Nanobody changes against a Bacteroidota carrier domain protein

A lone tyrosine sits among arginines in the first helix of the target, a carrier domain-containing protein from Bacteroidota. The binder is a nanobody of 119 residues, with variable loops CDR1, CDR2 and CDR3.

Target sequence: MQHRKRIAIYRALRKLGVPRDEITLASKFNKDLHFDEKDWICLLFLVESRLNISIDDAEIHPSDSIRDFVQLIEMGSQQKSFKS

Starting nanobody: EVQLLESGGGLVQPGGSLRLSCAASGRTSSLALMAWFRQAPGKERELVSEIENGGSTSYADSVKGRFTISRDNSKNTLYLQMNSLKPEDTAVYYCNAAELGEDDVIEYWGQGTLVTVSS

Predicted starting complex, target first:
Amino acid sequence: MQHRKRIAIYRALRKLGVPRDEITLASKFNKDLHFDEKDWICLLFLVESRLNISIDDAEIHPSDSIRDFVQLIEMGSQQKSFKS
Amino acid sequence: EVQLLESGGGLVQPGGSLRLSCAASGRTSSLALMAWFRQAPGKERELVSEIENGGSTSYADSVKGRFTISRDNSKNTLYLQMNSLKPEDTAVYYCNAAELGEDDVIEYWGQGTLVTVSS
């Protein structure tokens, strides 16, 4: 359970201009949010810097949903919890 | 701004039940994620459960099957139903909410409600 990581992802999406009503776990980056390569680069940068982690962009798929991305970030550090 | 007010804490015997409430007031339509945290004496604050705007929930392993988080959007109220309570559940329970602002995410915290599970 990674509440802090989920908050960081939502914050990054808002920073990129994603409307708040499109920020749902079911929203798909390609289909619903229309992410291009630049959007992905920016999202990864914001999340990596806020969480102080490194994300392997080879694990990112254009058809991913926000849920998939949250799970990727949570699995990448599953043996470690962030504290508030 | 959003204001969170917890209630429902108290003293209960092991095996008992309590229902915590968190009334949210103010700009509540932008709340994307709500959660319950707890902090036992001498320990760090830990996430207990969270619920997303779409209804998806998650639970800490230590409470799974015993606690149920829910949200009544018509009353802007978050609930935590706590069943089969154990002494290790003794803590101050805090309500947390994340608001999706214009270009930021803002977190709000309640002041906490004490739950004591003691024989």
């Amino acid at each position: 359970m990674q509440h802090r990581k989920r908050i960081a992802i939502y914050r990054a999406l808002r920073k990129l201009g994603v409307p708040r009503d499109e920020i749902t776990l079911a929203s798909k980056f390609n289909k619903d949010l229309h992410f291009d390569e630049k959007d992905w680069i920016c999202l990864l940068f914001l999340v990596e810097s806020r969480l102080n982690i490194s994300i392997d962009d080879a694990e990112i798929h254009p058809s991913d949903s926000i849920r998939d991305f949250v799970q990727l970030i949570e699995m990448g550090s599953q043996q470690k919890s962030f504290k508030s | 701004e959003v204001q969170l007010l917890e209630s429902g804490g108290g003293l209960v015997q092991p095996g008992g039940s309590l229902r915590l409430s968190c009334a949210a007031s103010g700009r509540t339509s932008s709340l994307a994620l709500m959660a319950w945290f707890r902090q036992a004496p001498g320990k760090e604050r830990e996430l207990v459960s969270e619920i997303e705007n779409g209804g998806s929930t998650s639970y800490a392993d230590s409470v799974k099957g015993r606690f149920t988080i829910s949200r009544d959007n018509s009353k802007n109220t978050l609930y935590l139903q706590m069943n089969s309570l154990k002494p290790e559940d003794t803590a101050v329970y805090y309500c947390n909410a994340a608001e999706l602002g214009e270009d930021d995410v803002i977190e709000y915290w309640g002041q906490g409600t004490l739950v004591t599970v003691s024989s």

All structures and shifts in binding here are computed, not measured. Numbering runs sequentially along each chain, not by an antibody scheme. Each mutant is made from, and compared with, the best design so far, called the reference. The first reference is the starting nanobody, which has no reliable pose on the target.

Mutant 1. The binder with aspartate 103 changed to glutamate is predicted to be comparable to the reference. This CDR3 change keeps the charge and adds one carbon of reach. Neither version docks convincingly, so there are no contacts to compare, and the reference stands.

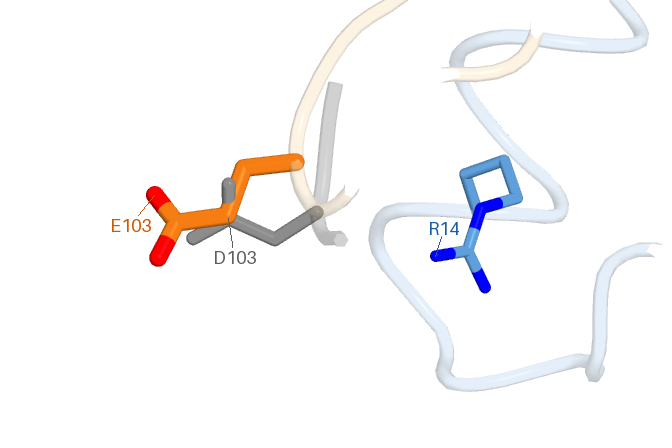
Aspartate 103 to glutamate near target Arg14, with the old side chain gray, the new one orange and target residues blue. In every panel, a dashed line is a polar contact in that particular model; the text follows the consensus of the predictions, so the two can differ.

Mutant 2. The binder is altered in CDR2, tyrosine 59 to tryptophan, and its modelled grip stays about as it was. One aromatic side chain replaces another, and the placement remains uncertain. Tyr59 is kept.

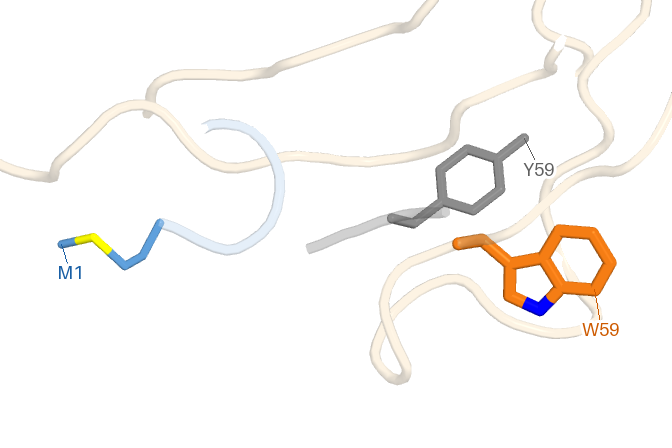
Tyrosine 59 to tryptophan, with target Met1.

Mutant 3. Changing serine 56 to glutamate gives a large predicted gain in binding. A credible pose now appears, in which this CDR2 glutamate lies against target Leu25 and forms a salt bridge with target Arg67. Serine is short and neutral, so the added reach and negative charge plausibly supply an anchor. This mutant becomes the reference.

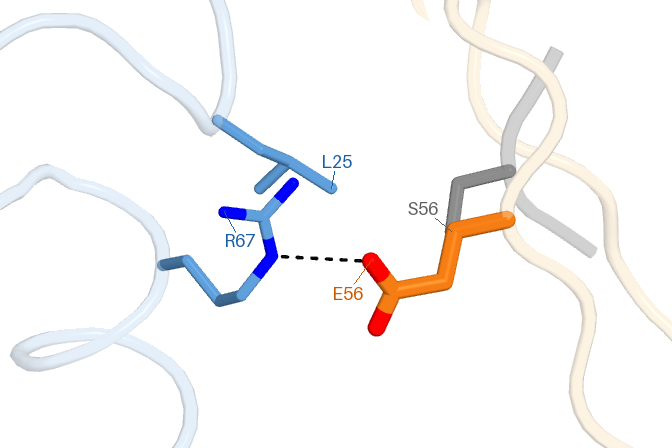
Serine 56 to glutamate, with target Leu25 and Arg67.

Mutant 4. With valine 105 changed to tyrosine and glutamate 107 to leucine, the binder is predicted to be far weaker. In the reference, CDR3's Val105 nestles against target Ile7, Tyr10 and Arg11, with a backbone hydrogen bond to Arg11, while Glu107 hydrogen-bonds to target His3. The mutant has no dependable pose. Tyrosine may be too bulky, and leucine's side chain cannot hydrogen-bond, but the two effects cannot be separated.

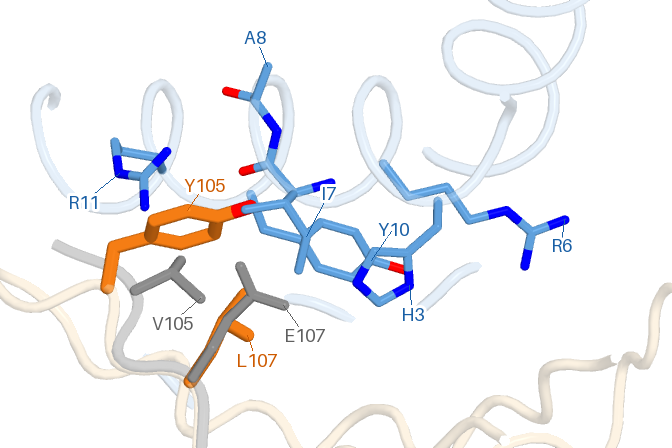
Valine 105 to tyrosine and glutamate 107 to leucine, overlaid on the reference pose, with target His3, Ile7, Tyr10 and Arg11.

Mutant 5. CDR3 is altered by changing aspartate 104 to asparagine, and the predicted grip loosens. Asp104 rests on target Arg11 and forms a salt bridge with it, whereas asparagine only grazes Arg11 and Arg14. Binder Gly101 also loses its backbone hydrogen bond to target Arg20. Since the two side chains are nearly the same size, the charge is probably what matters.

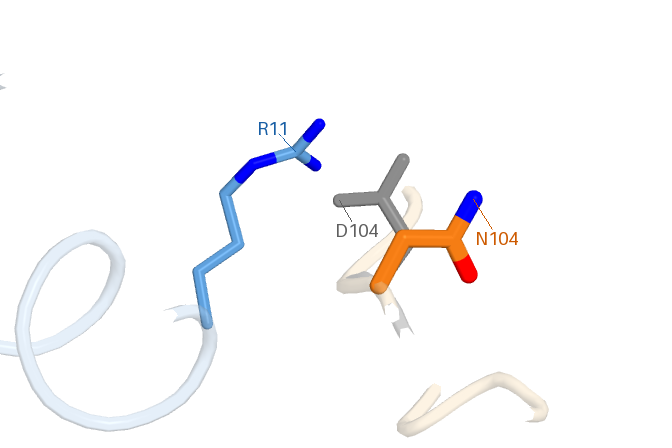
Aspartate 104 to asparagine, with target Arg11.

Mutant 6. For leucine 33 to arginine, in CDR1, the computed result is a large loss of binding. Leu33 sits against target His3, and with arginine no clear pose survives. A long, positive side chain is probably unwelcome beside a helix already rich in arginines.

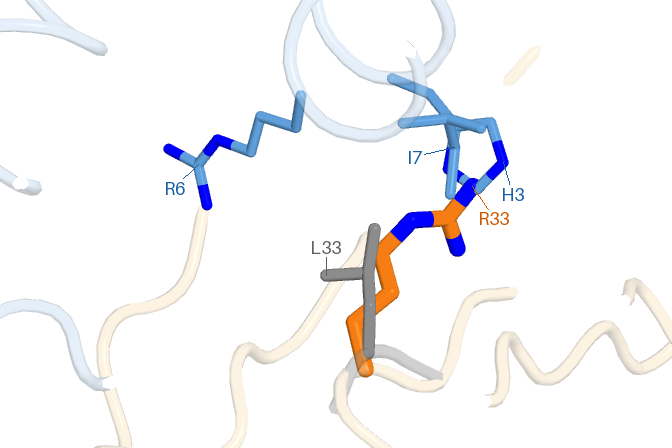
Leucine 33 to arginine, overlaid on the reference pose, with target His3, Arg6 and Ile7.

Mutant 7. Changing leucine 100 to tyrosine yields a weaker predicted binder. This CDR3 leucine contacts target Tyr10, Arg20 and Ile23, and its backbone hydrogen-bonds to Arg20. Tyrosine keeps the packing on Arg20 and Ile23 but trades Tyr10 for Arg14 and loses the hydrogen bond. Binder Ala32 also comes off Tyr10, and binder Glu52 stops packing on target Arg6, suggesting that the ring disturbs the surrounding fit.

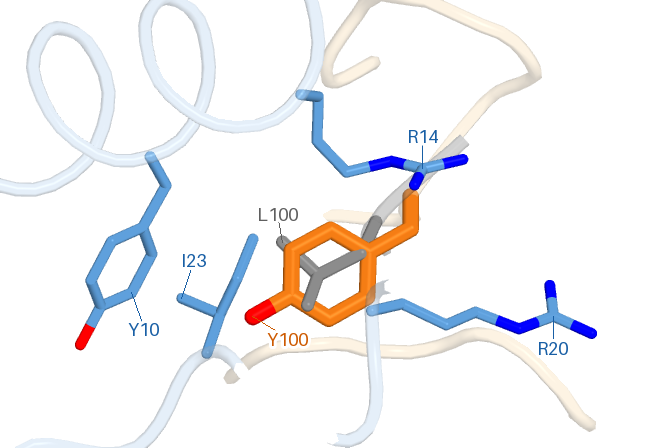
Leucine 100 to tyrosine, with target Tyr10, Arg14, Arg20 and Ile23.

Mutant 8. CDR3 takes two changes, glutamate 102 to alanine and valine 105 to phenylalanine, and the modelled grip loosens sharply. The reference has a backbone hydrogen bond from Glu102 to target Arg14, and Val105 seated on the target helix; the mutant cannot be placed reliably. Crowding at 105 would fit mutant 4 too, but the lost charge at 102 could also be responsible.

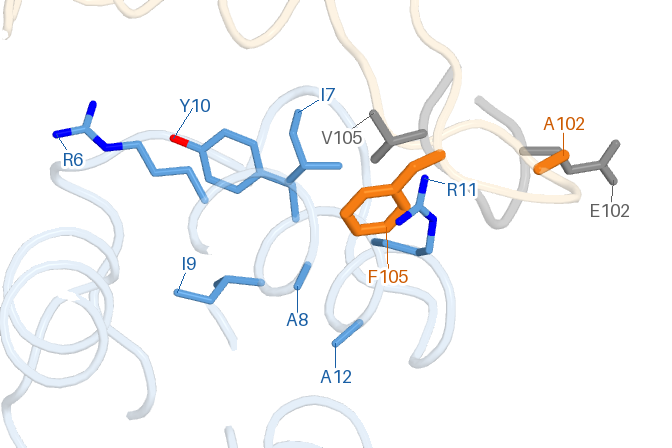
Glutamate 102 to alanine and valine 105 to phenylalanine, overlaid on the reference pose, with target Ile7, Tyr10 and Arg11.

Mutant 9. Changing glutamate 102 to aspartate together with aspartate 103 to glycine gives a predicted gain. Position 102 gives up its backbone hydrogen bond to target Arg14 and only brushes Arg14 and Arg20, while 103 stays in faint contact with target Arg14 and Lys15. These contacts do not explain the gain. Glycine may let the loop bend more easily, but neither change is tested alone. Both enter the new reference.

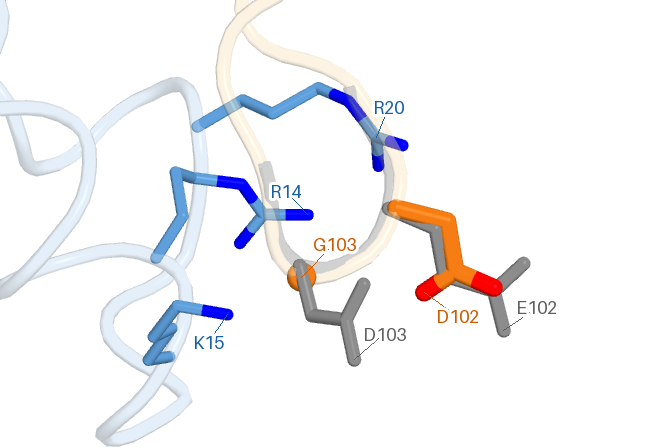
Glutamate 102 to aspartate and aspartate 103 to glycine, with target Arg14, Lys15 and Arg20.

Mutant 10. The binder with serine 58 changed to glutamate is predicted to be much weaker. In the reference, this CDR2 serine has no consistent contact with the target. Glutamate packs against target Arg4 and forms a salt bridge, but the nanobody now sits in a different pose. A new charge pair evidently need not make up for leaving the old arrangement. Ser58 stays.

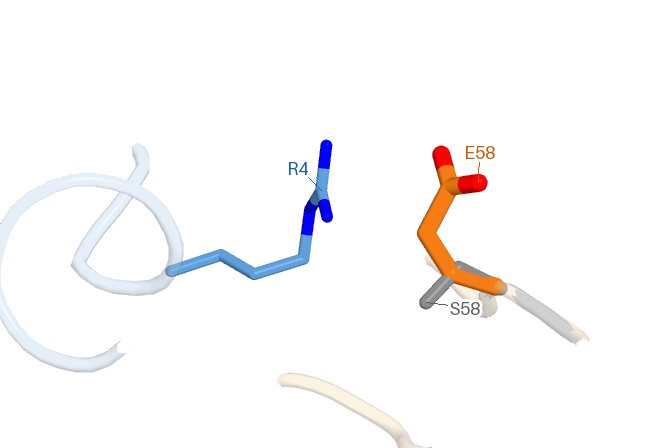
Serine 58 to glutamate, with the old binder overlaid on the new pose, beside target Arg4.

Mutant 11. The binder is altered by changing glycine 101 to arginine, and its computed grip becomes far looser. Gly101, in CDR3, makes a backbone hydrogen bond to target Arg14, and the mutant has no trustworthy pose. Arginine brings bulk, positive charge and a more restricted backbone, any of which could unsettle a loop lying so close to a target arginine.

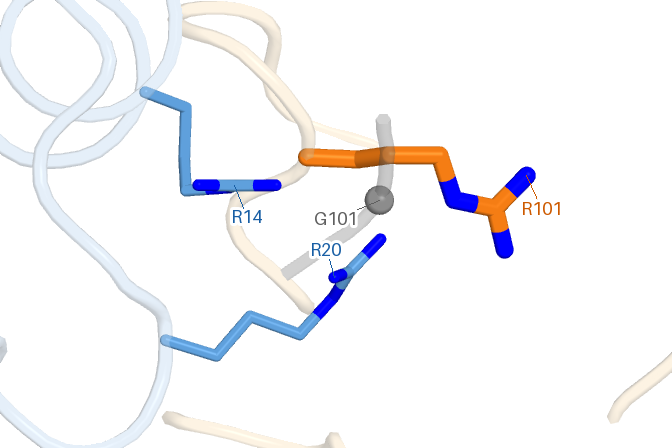
Glycine 101 to arginine, overlaid on the reference pose, with target Arg14 and Arg20.

Mutant 12. For leucine 100 to glutamine, the predicted result is a large loss. In the current reference, Leu100 lies against target Arg14, Arg20 and Ile23 and keeps its backbone hydrogen bond to Arg20. With glutamine the docking becomes uncertain. Together with mutant 7, this suggests that the spot wants a nonpolar side chain of moderate size, suited to isoleucine and the carbon stems of the arginines.

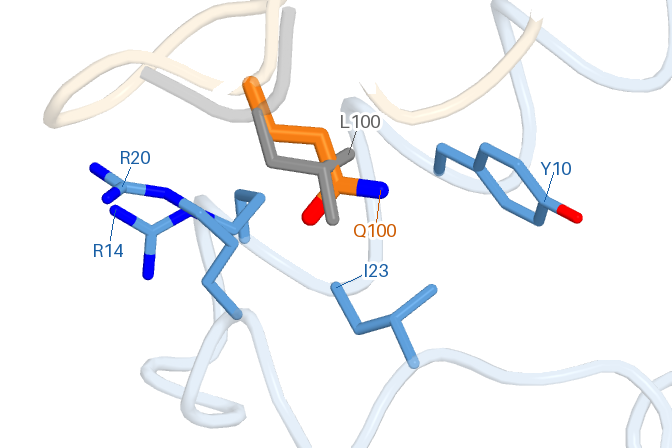
Leucine 100 to glutamine, with target Tyr10, Arg14, Arg20 and Ile23.

Mutant 13. Changing aspartate 102 to arginine makes a far weaker predicted binder. Asp102 has only glancing contact with target Arg14 and Arg20, yet the mutant finds no convincing pose. Charges act over a distance, so turning negative to positive here probably replaces attraction with repulsion.

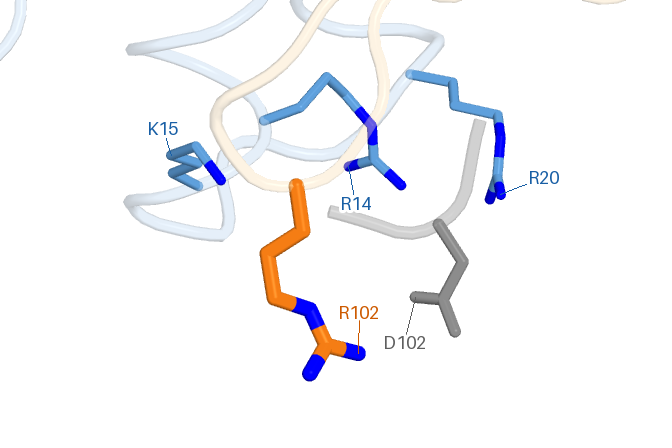
Aspartate 102 to arginine, overlaid on the reference pose, with target Arg14, Lys15 and Arg20.

Mutant 14. The binder is altered by changing glycine 103 to arginine, and the modelled grip slackens greatly. Gly103 just skims target Arg14 and Lys15, and with arginine the pose is no longer well defined. Aspartate and glycine are both accommodated here, so positive charge or sheer length is the likely difficulty.

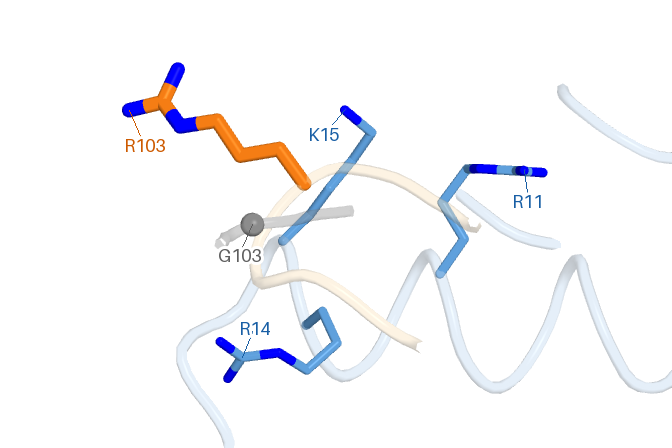
Glycine 103 to arginine, overlaid on the reference pose, with target Arg11, Arg14 and Lys15.

Mutant 15. Changing glutamate 52 to methionine, in CDR2, gives a predicted loss relative to the reference. Both side chains pack against target Arg6, Tyr10 and Leu25, but only glutamate adds a salt bridge to Arg6 and a hydrogen bond to Tyr10. Binder Glu50 gains packing on Arg6, and Leu100 on Tyr10, yet this apparently cannot replace the polar bonds.

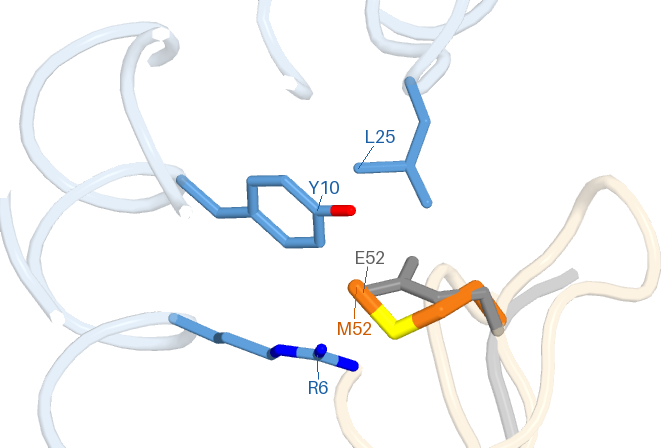
Glutamate 52 to methionine, with target Arg6, Tyr10 and Leu25.

Mutant 16. The binder with glutamate 50 changed to leucine is predicted to be stronger. Glu50, in CDR2, packs on and hydrogen-bonds to target His3 and forms a salt bridge with Arg6, but it also lies near the like charge of target Glu74. Leucine simply packs against His3 and Arg6. Elsewhere in the binder, Leu33 moves from His3 to target Tyr10, Glu52 stops packing on Arg6, and Glu107 loses its hydrogen bond to His3. Relief from repulsion, with nonpolar packing in its place, probably outweighs the lost bonds. This mutant becomes the reference.

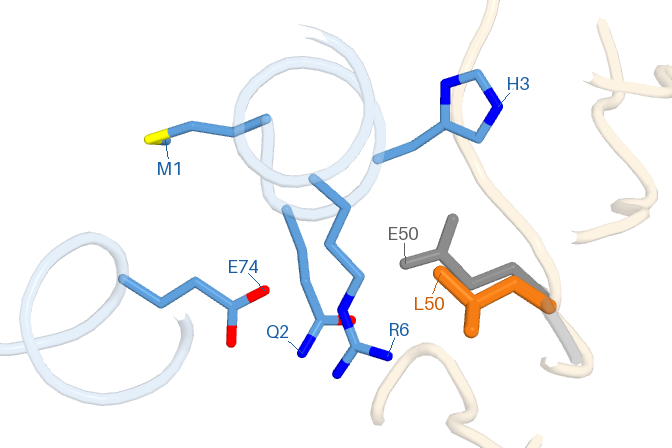
Glutamate 50 to leucine, with target His3, Arg6 and Glu74.

Mutant 17. Leucine 50 and valine 105 are both changed to tyrosine, and the predicted grip loosens markedly. Leu50 fits against target His3 and Arg6, and Val105 against Ile7, Tyr10 and Arg11; with the two rings, no reliable pose remains. Every aromatic tried at 105 fares badly, which suggests limited room, though each comes with a second change that could be the cause.

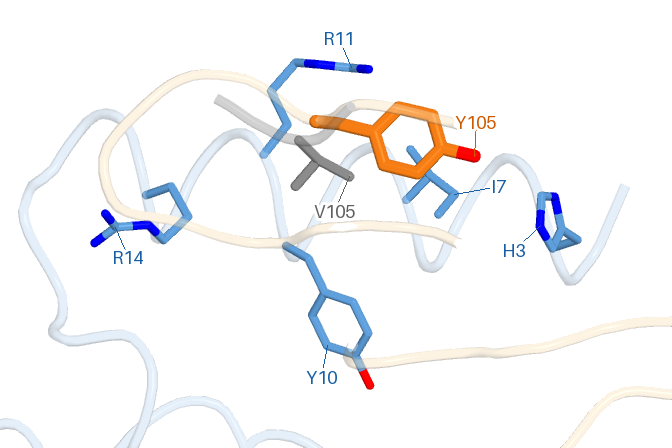
Valine 105 to tyrosine, overlaid on the reference pose, with target His3, Ile7, Tyr10, Arg11 and Arg14.

Mutant 18. For glutamate 107 to aspartate, the computed result is a large loss of binding. Glu107 now makes only slight contact with target His3 and Ile7, and aspartate keeps its charge, yet the mutant has no credible pose. The contacts do not account for so large an effect.

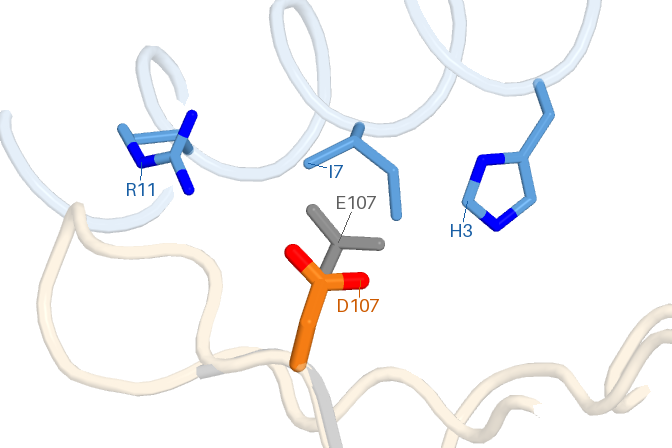
Glutamate 107 to aspartate, overlaid on the reference pose, with target His3, Ile7 and Arg11.

Mutant 19. With glutamate 52 changed to tryptophan, the binder is predicted to be far weaker. Glu52 forms its salt bridge with target Arg6, hydrogen-bonds to Tyr10 and lies against Tyr10 and Leu25. Tryptophan leaves the placement unresolved. Like methionine it removes the charge, and its bulky ring may explain why it costs more.

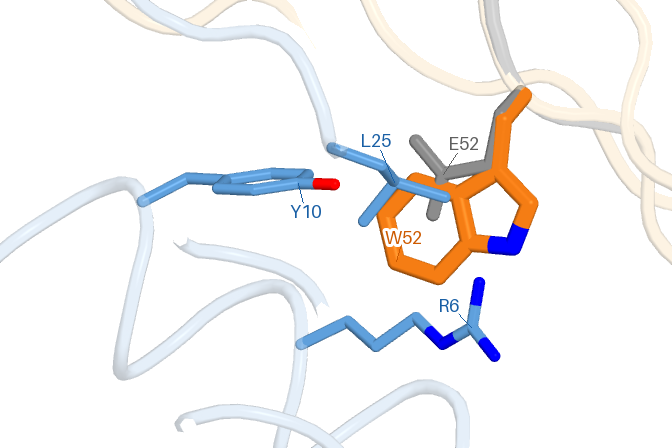
Glutamate 52 to tryptophan, overlaid on the reference pose, with target Arg6, Tyr10 and Leu25.

The best design is mutant 16, which carries glutamate 50 to leucine, serine 56 to glutamate, glutamate 102 to aspartate and aspartate 103 to glycine. It is predicted to bind far better than the starting nanobody, although its modelled interface is only moderately certain.

Final nanobody: EVQLLESGGGLVQPGGSLRLSCAASGRTSSLALMAWFRQAPGKERELVSLIENGGETSYADSVKGRFTISRDNSKNTLYLQMNSLKPEDTAVYYCNAAELGDGDVIEYWGQGTLVTVSS

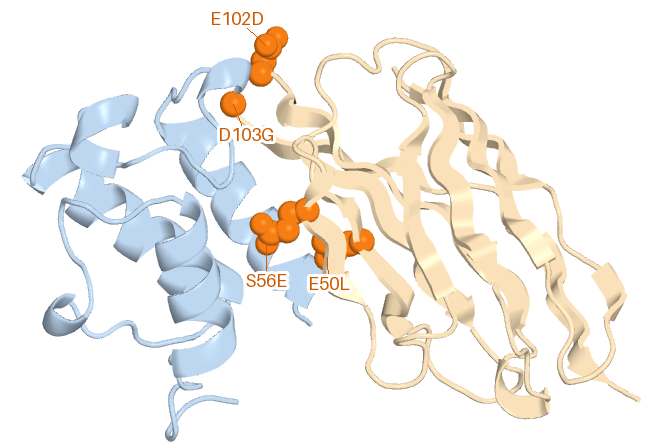
The final complex, with the target pale blue, the binder pale orange and side chains that differ from the start as orange spheres.

Against this target, the predictions favor acidic side chains placed to meet particular arginines. In the final model, binder Glu52 pairs with target Arg6, Glu56 with Arg67, Asp102 with Arg20 and Asp104 with Arg11. Single changes support the value of the charge at 52, 56 and 104.

Between these pairs, the predictions favor nonpolar side chains of modest size. Binder Ala32, Leu33 and Val105 gather around target Tyr10, the latter two also touching Ile7, and Leu100 rests on Arg14, Arg20 and Ile23. Target His3 is met by binder Leu50 and the framework's Phe37 and Leu47, with a hydrogen bond from Asn96. The CDR3 backbone at 100, 101 and 105 adds hydrogen bonds to the target's arginines, and Ser58 makes one to target Gln2.

The predictions disfavor arginine at binder positions 33 and 101 to 103, large rings at 52 and 100 and probably 105, glutamine at 100, and shortening Glu107. Even on this positive surface, acids need careful placement: the models prefer leucine at 50, where glutamate lies near target Glu74, and serine at 58, where glutamate shifts the pose.